# Mutations at the interface between a nanobody and a DUF192 protein

A loop tryptophan presents both its broad ring and its backbone to the binder at this site on the target, a DUF192 domain-containing protein. The binder is a nanobody (VHH). All structures and binding changes are computational predictions, untested by experiment.

Target sequence: MATAALPLPASAQQQTGPQPRLPTTQLSAGIHIIRAEVADTDATRRDGLMFRRELPGNDGMLFVFDQPDVQCFWMRNTLLPLSIAFIADDGTIVNIEDMAPQTEDPHCAKKPVRYALEMAQGWFNKHGIAAGKKLDGLP

Starting nanobody: QLQLVESGGGLVQAGGSLRLSCTASGSTYAMGWFRQGPGKEREFVAYITVSSGSTYYADSVKGRFTISRDNAKNTLYLQMNSLKSEDTAVYYCAAKRGVSSVLNFVWGKGTRVTVSS

Modelled complex:
């Protein structure tokens, strides 16, 4: 007899811990090097940095979308304060937003984007990186 | 599959008001409105969470637009007051079905709003 492993209830998903660490890629913004975990499937983008307890140094998460679109994020189940850069298909940062932990307000790209990069809050400002900067190393 | 049907668009004089409606065919976590003006990108307008009823607005519409939801009818509303020519756009209903870092919206077909001077 198959195990009685339950389907999750129809109510909210019950992820209680962070997803396993994802394969990384190196990105650069001028002289600044970023080590980004790559979330490029529906499941890895869904889970993102939820429940993650640390994001040291120049570590981040790069969300890769199949087609450019106006993407929105929120910080539900996300414990770390983050900044998000929305990045167009050509690698140019469209807008950057600071996101408070465990909040539900939407943070949206101002134009269609192919990528979003989450870093520890303040990382972009600390390194003088603003909208218009081009990132290299994007997949 | 979740389907969203918008209505209430039309031609309105500047300074006027219009109410958009969107009926969802199933359960949602959050709903909102986006718009796309002529020659412009789609942009966020307003958003409401189903559980808490918290509302969020783009700066360009704060104080003029009000988002609300009728839970019994599973219907989202956008009351648009003090309309300006800049509000001319196709308005899209959007809904989120699950918990996710990315707000992966299901979209309606849109309803056109034209604000004449």

Numbering is sequential along each chain and follows no antibody scheme. Initially, binder residues 99 to 103, in the third hypervariable loop (CDR3), lie against target Cys72, Phe73 and Trp74, with backbone hydrogen bonds joining the chains. Binder Val102 sits among target Arg45, Phe63, Phe65 and Phe73, while Lys96 rests on target Trp74. Nearby, binder Phe44, Tyr47 and Tyr56 gather around target Pro106.

## CDR3 and the neighbouring aromatic residues

Variant 1 mutates binder Ser100 to Gly and Val102 to Pro, and predicted binding is greatly improved. Gly100 gives up contact with target Arg46 but keeps the backbone hydrogen bond to Trp74, and Pro102 stays against target Arg45, Phe63 and Phe73. Binder Tyr47 gains a hydrogen bond to the target's Glu104 backbone and Val99 gains one to Trp74, although Ser101 loses its side-chain bonds. Glycine may permit a turn that proline then stiffens, but this variant cannot separate their effects. It becomes the running best.

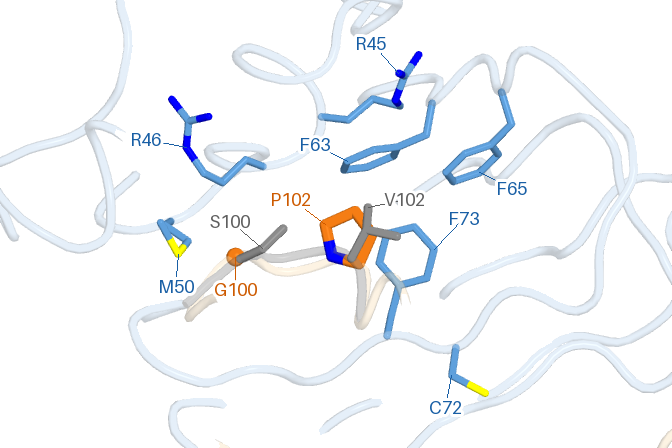
Binder Val102 to Pro and Ser100 to Gly, with old side chains gray, new ones orange and target residues, including Arg45, Arg46, Phe63 and Phe73, blue. Here and below, any dashes link polar atoms that lie close in one sampled model; the text goes by what most predictions agree on, which may be fewer bonds.

Changing binder Gly100 to Ser, Ser101 to Thr and Pro102 to Ile in variant 2 gives a much poorer predicted binder. Ser100 touches target Arg46, Thr101 meets target Phe63 and Phe73, and Ile102 reaches target Phe65. However, the recently gained hydrogen bonds of binder Tyr47 and Val99 disappear, suggesting that loop shape matters more than added contact.

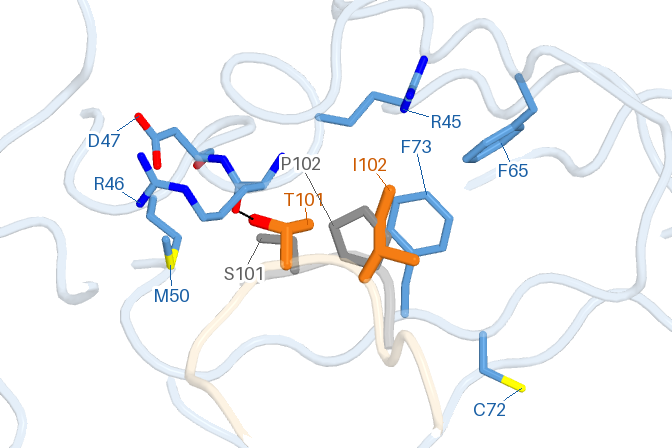
Binder Ser101 to Thr and Pro102 to Ile beside target Arg46, Asp47, Phe65 and Phe73.

Variant 3, binder Tyr47 to Gly with Phe105 to Tyr, is predicted to impair binding severely. In the running best, Tyr47 engages target Glu104 and Pro106, and Phe105 covers target Cys72. The variant cannot be placed reliably on the target, so its contacts are unknown. Losing the Tyr47 ring is a plausible cause, though the added hydroxyl at 105 may contribute.

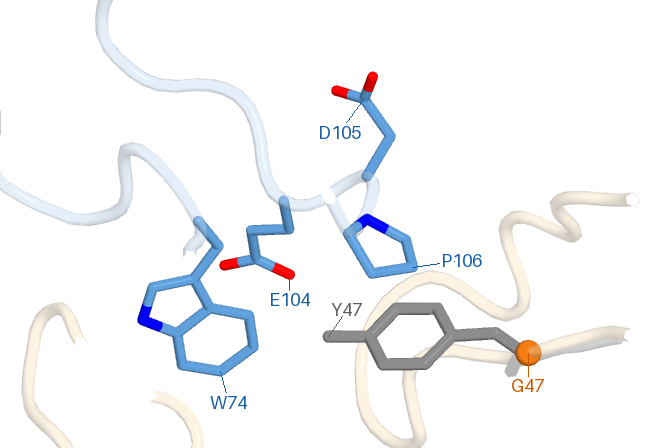
Binder Tyr47 to Gly near target Trp74, Glu104, Asp105 and Pro106.

Variant 4 returns binder Pro102 to Val, and predicted binding is reduced. Valine keeps proline's neighbours and adds target Phe65, yet binder Tyr47 loses its bond to target Glu104. This single mutation shows that proline itself contributes, perhaps because its ring restrains the backbone while still offering a nonpolar surface.

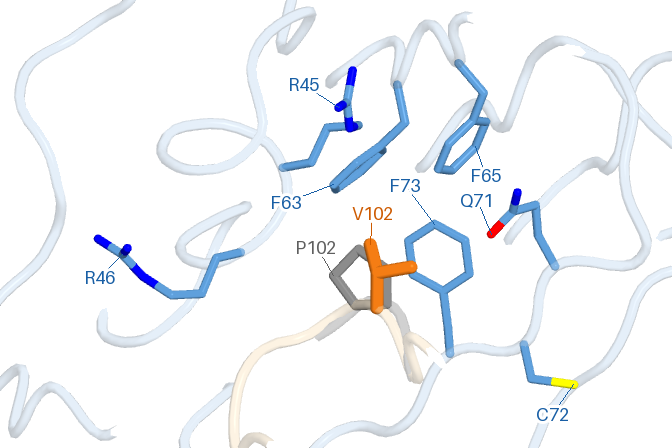
Binder Pro102 to Val among target Arg45, Phe63, Phe65 and Phe73.

## Either side of target Trp74

Mutating binder Thr49 to Asn in variant 5 yields a poorer predicted binder. Threonine only grazes target Glu104, whereas asparagine hydrogen-bonds to it. Meanwhile, binder Tyr47 loses its bond to that residue's backbone, and Phe44 moves from target Pro106 to Cys108. The new polar contact apparently does not repay the disturbance around it.

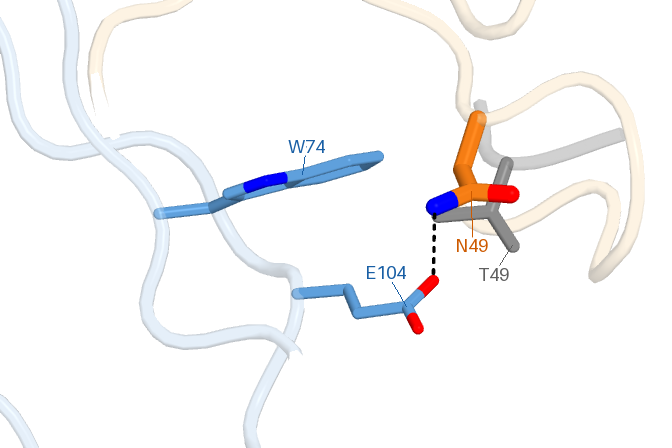
Binder Thr49 to Asn beside target Trp74 and Glu104.

Variant 6 combines binder Tyr29 to Asp, Ser101 to Trp and Pro102 to Gln, and predicted binding is sharply reduced. No dependable model of the complex emerges. Tryptophan may be too bulky where Ser101 pairs with the backbone of target Arg46 and Trp74, and glutamine may suit the target's phenylalanines poorly, but no mutation can be singled out.

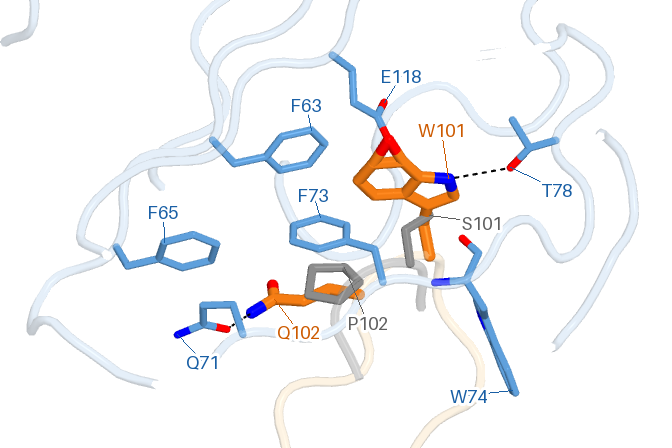
Binder Ser101 to Trp and Pro102 to Gln with target Phe63, Phe65, Phe73 and Trp74.

In variant 7, binder Ser101 to Gln is predicted to improve binding. Backbone pairing with target Arg46 and Trp74 persists. The longer side chain lies against target Met50 and Phe73 and hydrogen-bonds to the target's Glu118 and Leu49 backbone. A slender chain with a polar tip seems well matched to this mixed surface. The variant becomes the running best.

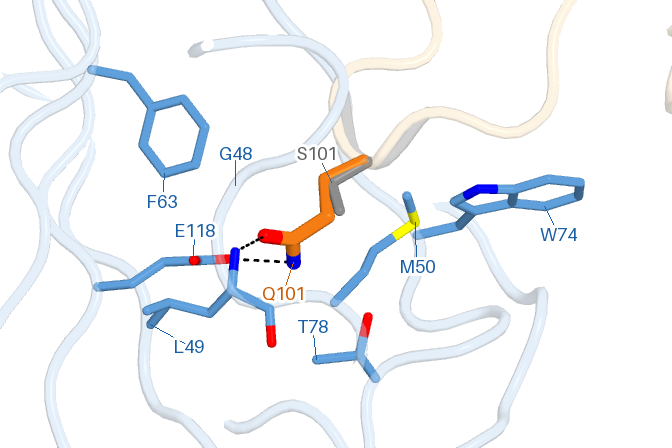
Binder Ser101 to Gln among target Leu49, Met50, Trp74 and Glu118.

With binder Thr49 to Leu, variant 8 leaves predicted binding essentially unchanged. Leucine settles against target Trp74 and Glu104, where threonine made little contact, but binder Leu103 parts from target Pro106. Gain and loss may cancel, and the running best keeps Thr49.

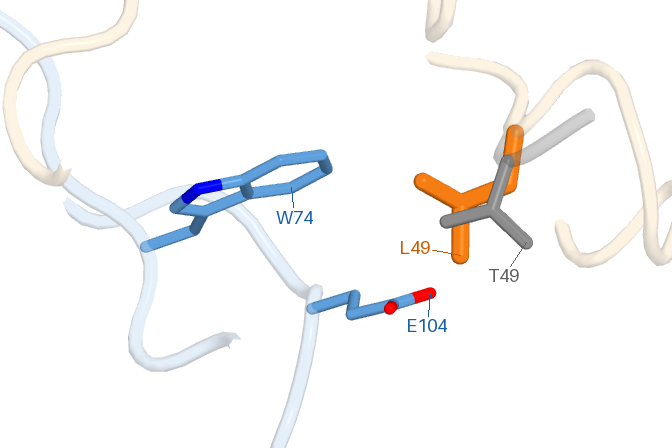
Binder Thr49 to Leu next to target Trp74 and Glu104.

Variant 9, binder Thr28 to Ala with Gln101 to Ser, is a poorer predicted binder. Position 28 has no lasting contact with the target in either form. Ser101 retains the backbone pairing and touches target Phe73 but cannot reach target Leu49, Met50 or Glu118, which makes it the likelier cause.

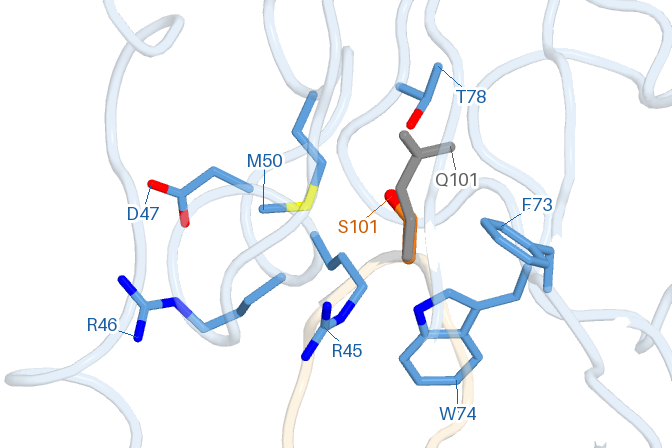
Binder Gln101 to Ser near target Arg46, Met50, Phe73 and Trp74.

Variant 10 changes binder Gly100 to Lys, and predicted binding is greatly reduced. Lysine adds contacts with target Arg46 and Met50 and a salt bridge to Asp47, while binder Tyr47 loses its bond to target Glu104. Even a complementary charge seems unable to replace the backbone freedom or small size of glycine.

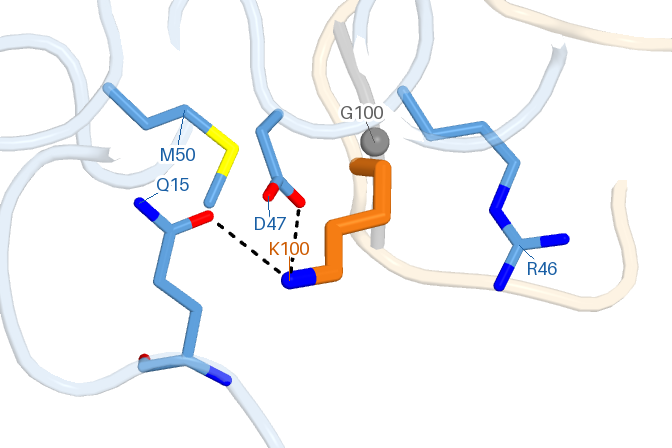
Binder Gly100 to Lys beside target Arg46, Asp47 and Met50.

Variant 11 carries binder Tyr29 to Gln, Thr49 to Leu and Gln101 to Ser, and is a much better predicted binder. Gln29 and Leu49 both rest on target Trp74, which Tyr29 only brushed. Binder Val99 meets target Arg46 and Trp107 hydrogen-bonds to target Asp69, while the side-chain contacts of Gln101 are lost. Leu49 alone was neutral and Ser101 was previously less favorable than glutamine, so Gln29, or its cooperation with Leu49 around the tryptophan, may explain the gain. All three mutations pass into the running best.

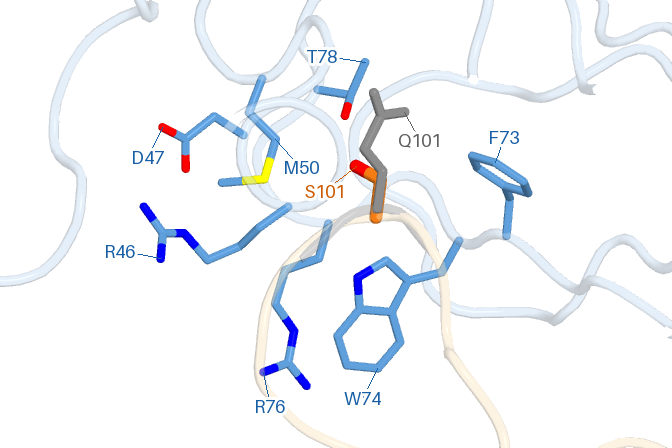
Binder Gln101 to Ser with target Arg46, Met50, Phe73, Trp74 and Arg76.

In variant 12, binder Lys96 to Met is predicted to impair binding strongly. Either side chain contacts target Trp74, but binder Gln29 now leaves that ring for target Arg76, and Tyr47 loses its hydrogen bond. Lysine's positive charge may interact favorably with the aromatic ring or help organize its neighbours in a way that methionine cannot.

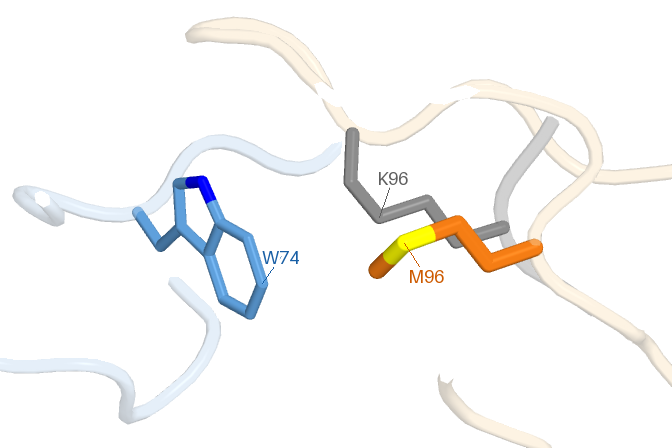
Binder Lys96 to Met against target Trp74.

## The target's phenylalanine cluster and adjoining loops

Variant 13 mutates binder Val99 to Glu and Pro102 to Lys, and predicted binding is greatly reduced. Glu99 only skims target Arg46, against which valine sat. Lys102 keeps target Phe73 but loses Arg45, Phe63 and Phe65, all touched by proline in the running best. A positive charge is probably ill suited to a nonpolar cluster bordered by arginine, although both mutations may contribute.

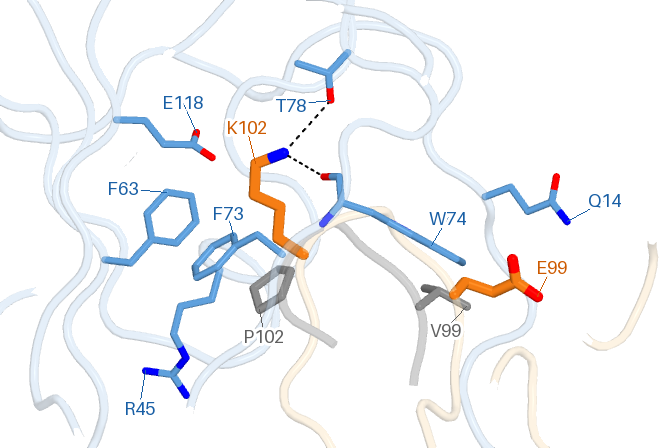
Binder Pro102 to Lys and Val99 to Glu with target Gln14, Arg45, Phe63 and Phe73.

Binder Gln29 to Asp, Lys96 to Asn and Gly100 to Thr make variant 14 a far poorer predicted binder. The shorter Asp29 and Asn96 largely withdraw from target Trp74, and Thr100 leans on target Arg46. Binder Tyr47 and Trp107 also lose their hydrogen bonds. Uncovering the tryptophan and replacing the glycine are both plausible costs.

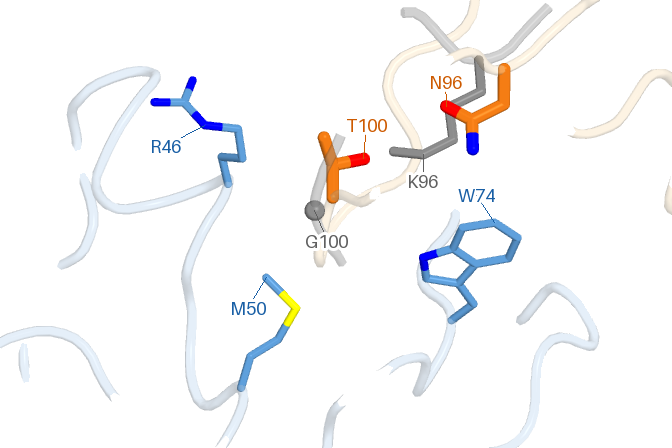
Binder Gly100 to Thr and Lys96 to Asn near target Arg46, Met50 and Trp74.

Variant 15 introduces binder Tyr47 to Asn, Lys96 to Tyr and Pro102 to Met, and predicted binding is reduced. Asn47 preserves the bond to target Glu104 but not the contact with Pro106. Tyr96 spans target Trp74 and Pro106, while Met102 misses target Phe63. The nanobody also shifts on the target, so the loss cannot be traced to any one contact.

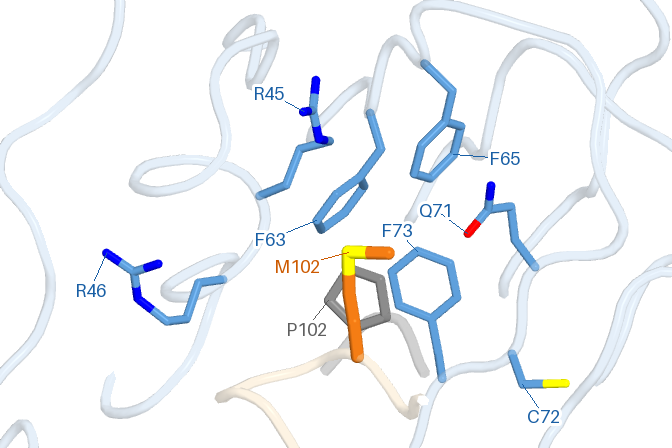
Binder Pro102 to Met among target Arg45, Phe63, Phe65 and Phe73.

In variant 16, binder Leu49 to Thr, Lys96 to Asp and Gly100 to Ser are predicted to impair binding greatly. Thr49 and Asp96 scarcely reach target Trp74, and binder Gln29 leaves it too. Ser100 touches target Arg46, and the Tyr47 hydrogen bond is again absent. The pattern resembles variant 14 and suggests the same causes.

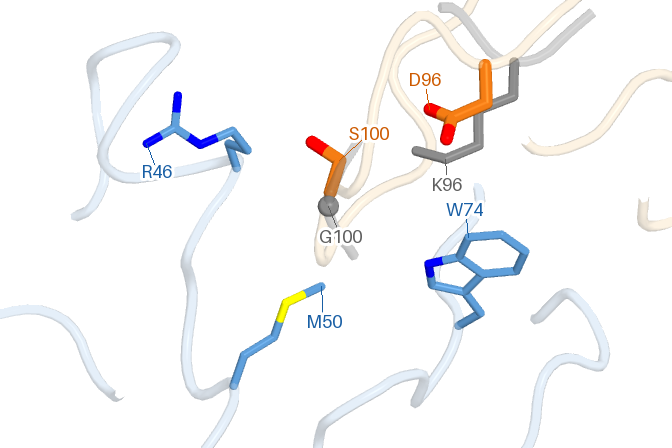
Binder Gly100 to Ser and Lys96 to Asp beside target Arg46, Met50 and Trp74.

Variant 17, with binder Tyr56 to Ser, Ser101 to Thr and Phe105 to Tyr, is a much poorer predicted binder. Its placement is too uncertain to assign contacts. Serine removes the ring that lay on target Asp105 and Pro106. Tyr105 also occurs in the similarly uncertain variant 3, so a hydroxyl near target Cys72 may be unwelcome, though it is never tested alone.

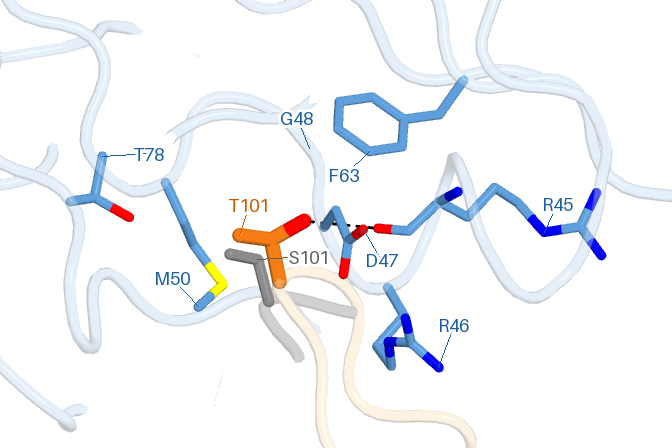
Binder Ser101 to Thr near target Arg45, Arg46, Asp47, Met50 and Phe63.

## The interface as a whole

The overall best is variant 11, a far better predicted binder than the starting nanobody, with a confidently modelled interface. It carries Tyr29 to Gln, Thr49 to Leu, Ser100 to Gly and Val102 to Pro.

Final nanobody: QLQLVESGGGLVQAGGSLRLSCTASGSTQAMGWFRQGPGKEREFVAYILVSSGSTYYADSVKGRFTISRDNAKNTLYLQMNSLKSEDTAVYYCAAKRGVGSPLNFVWGKGTRVTVSS

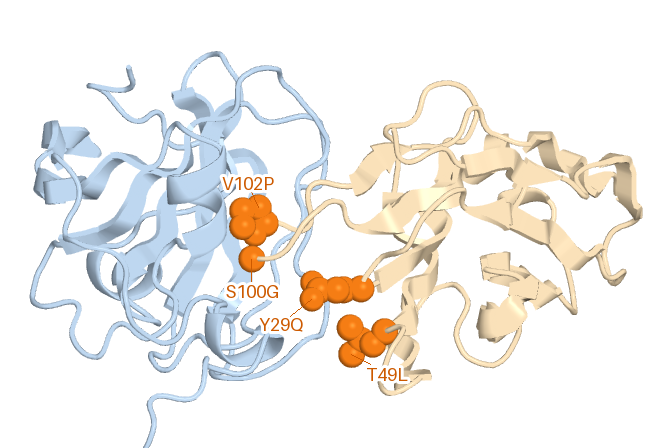
The final complex, with the target pale blue, the binder pale orange and side chains that differ from the start as orange spheres.

The predictions favor a binder that surrounds target Trp74 and pairs with the adjacent backbone. Binder Gln29, Leu49, Lys96 and Leu103 supply side chains long enough to reach the tryptophan, with lysine preferred over methionine at 96. In CDR3, the favored pattern is glycine at 100 and compact, nonpolar proline at 102, facing the target's phenylalanines. Position 101 accepts serine or glutamine; glutamine is better in a direct comparison but is untested alongside Gln29. Binder Tyr47 and Tyr56 on target Pro106, and Phe105 on target Cys72, appear worth retaining, although the evidence comes from combined mutations.

The predictions disfavor side chains at binder position 100 and, less directly, polar or charged residues at 102 and short ones at 96. They also argue against adding a hydrogen bond or salt bridge that disturbs the existing fit, a disturbance often marked by loss of the bond between binder Tyr47 and the backbone of target Glu104.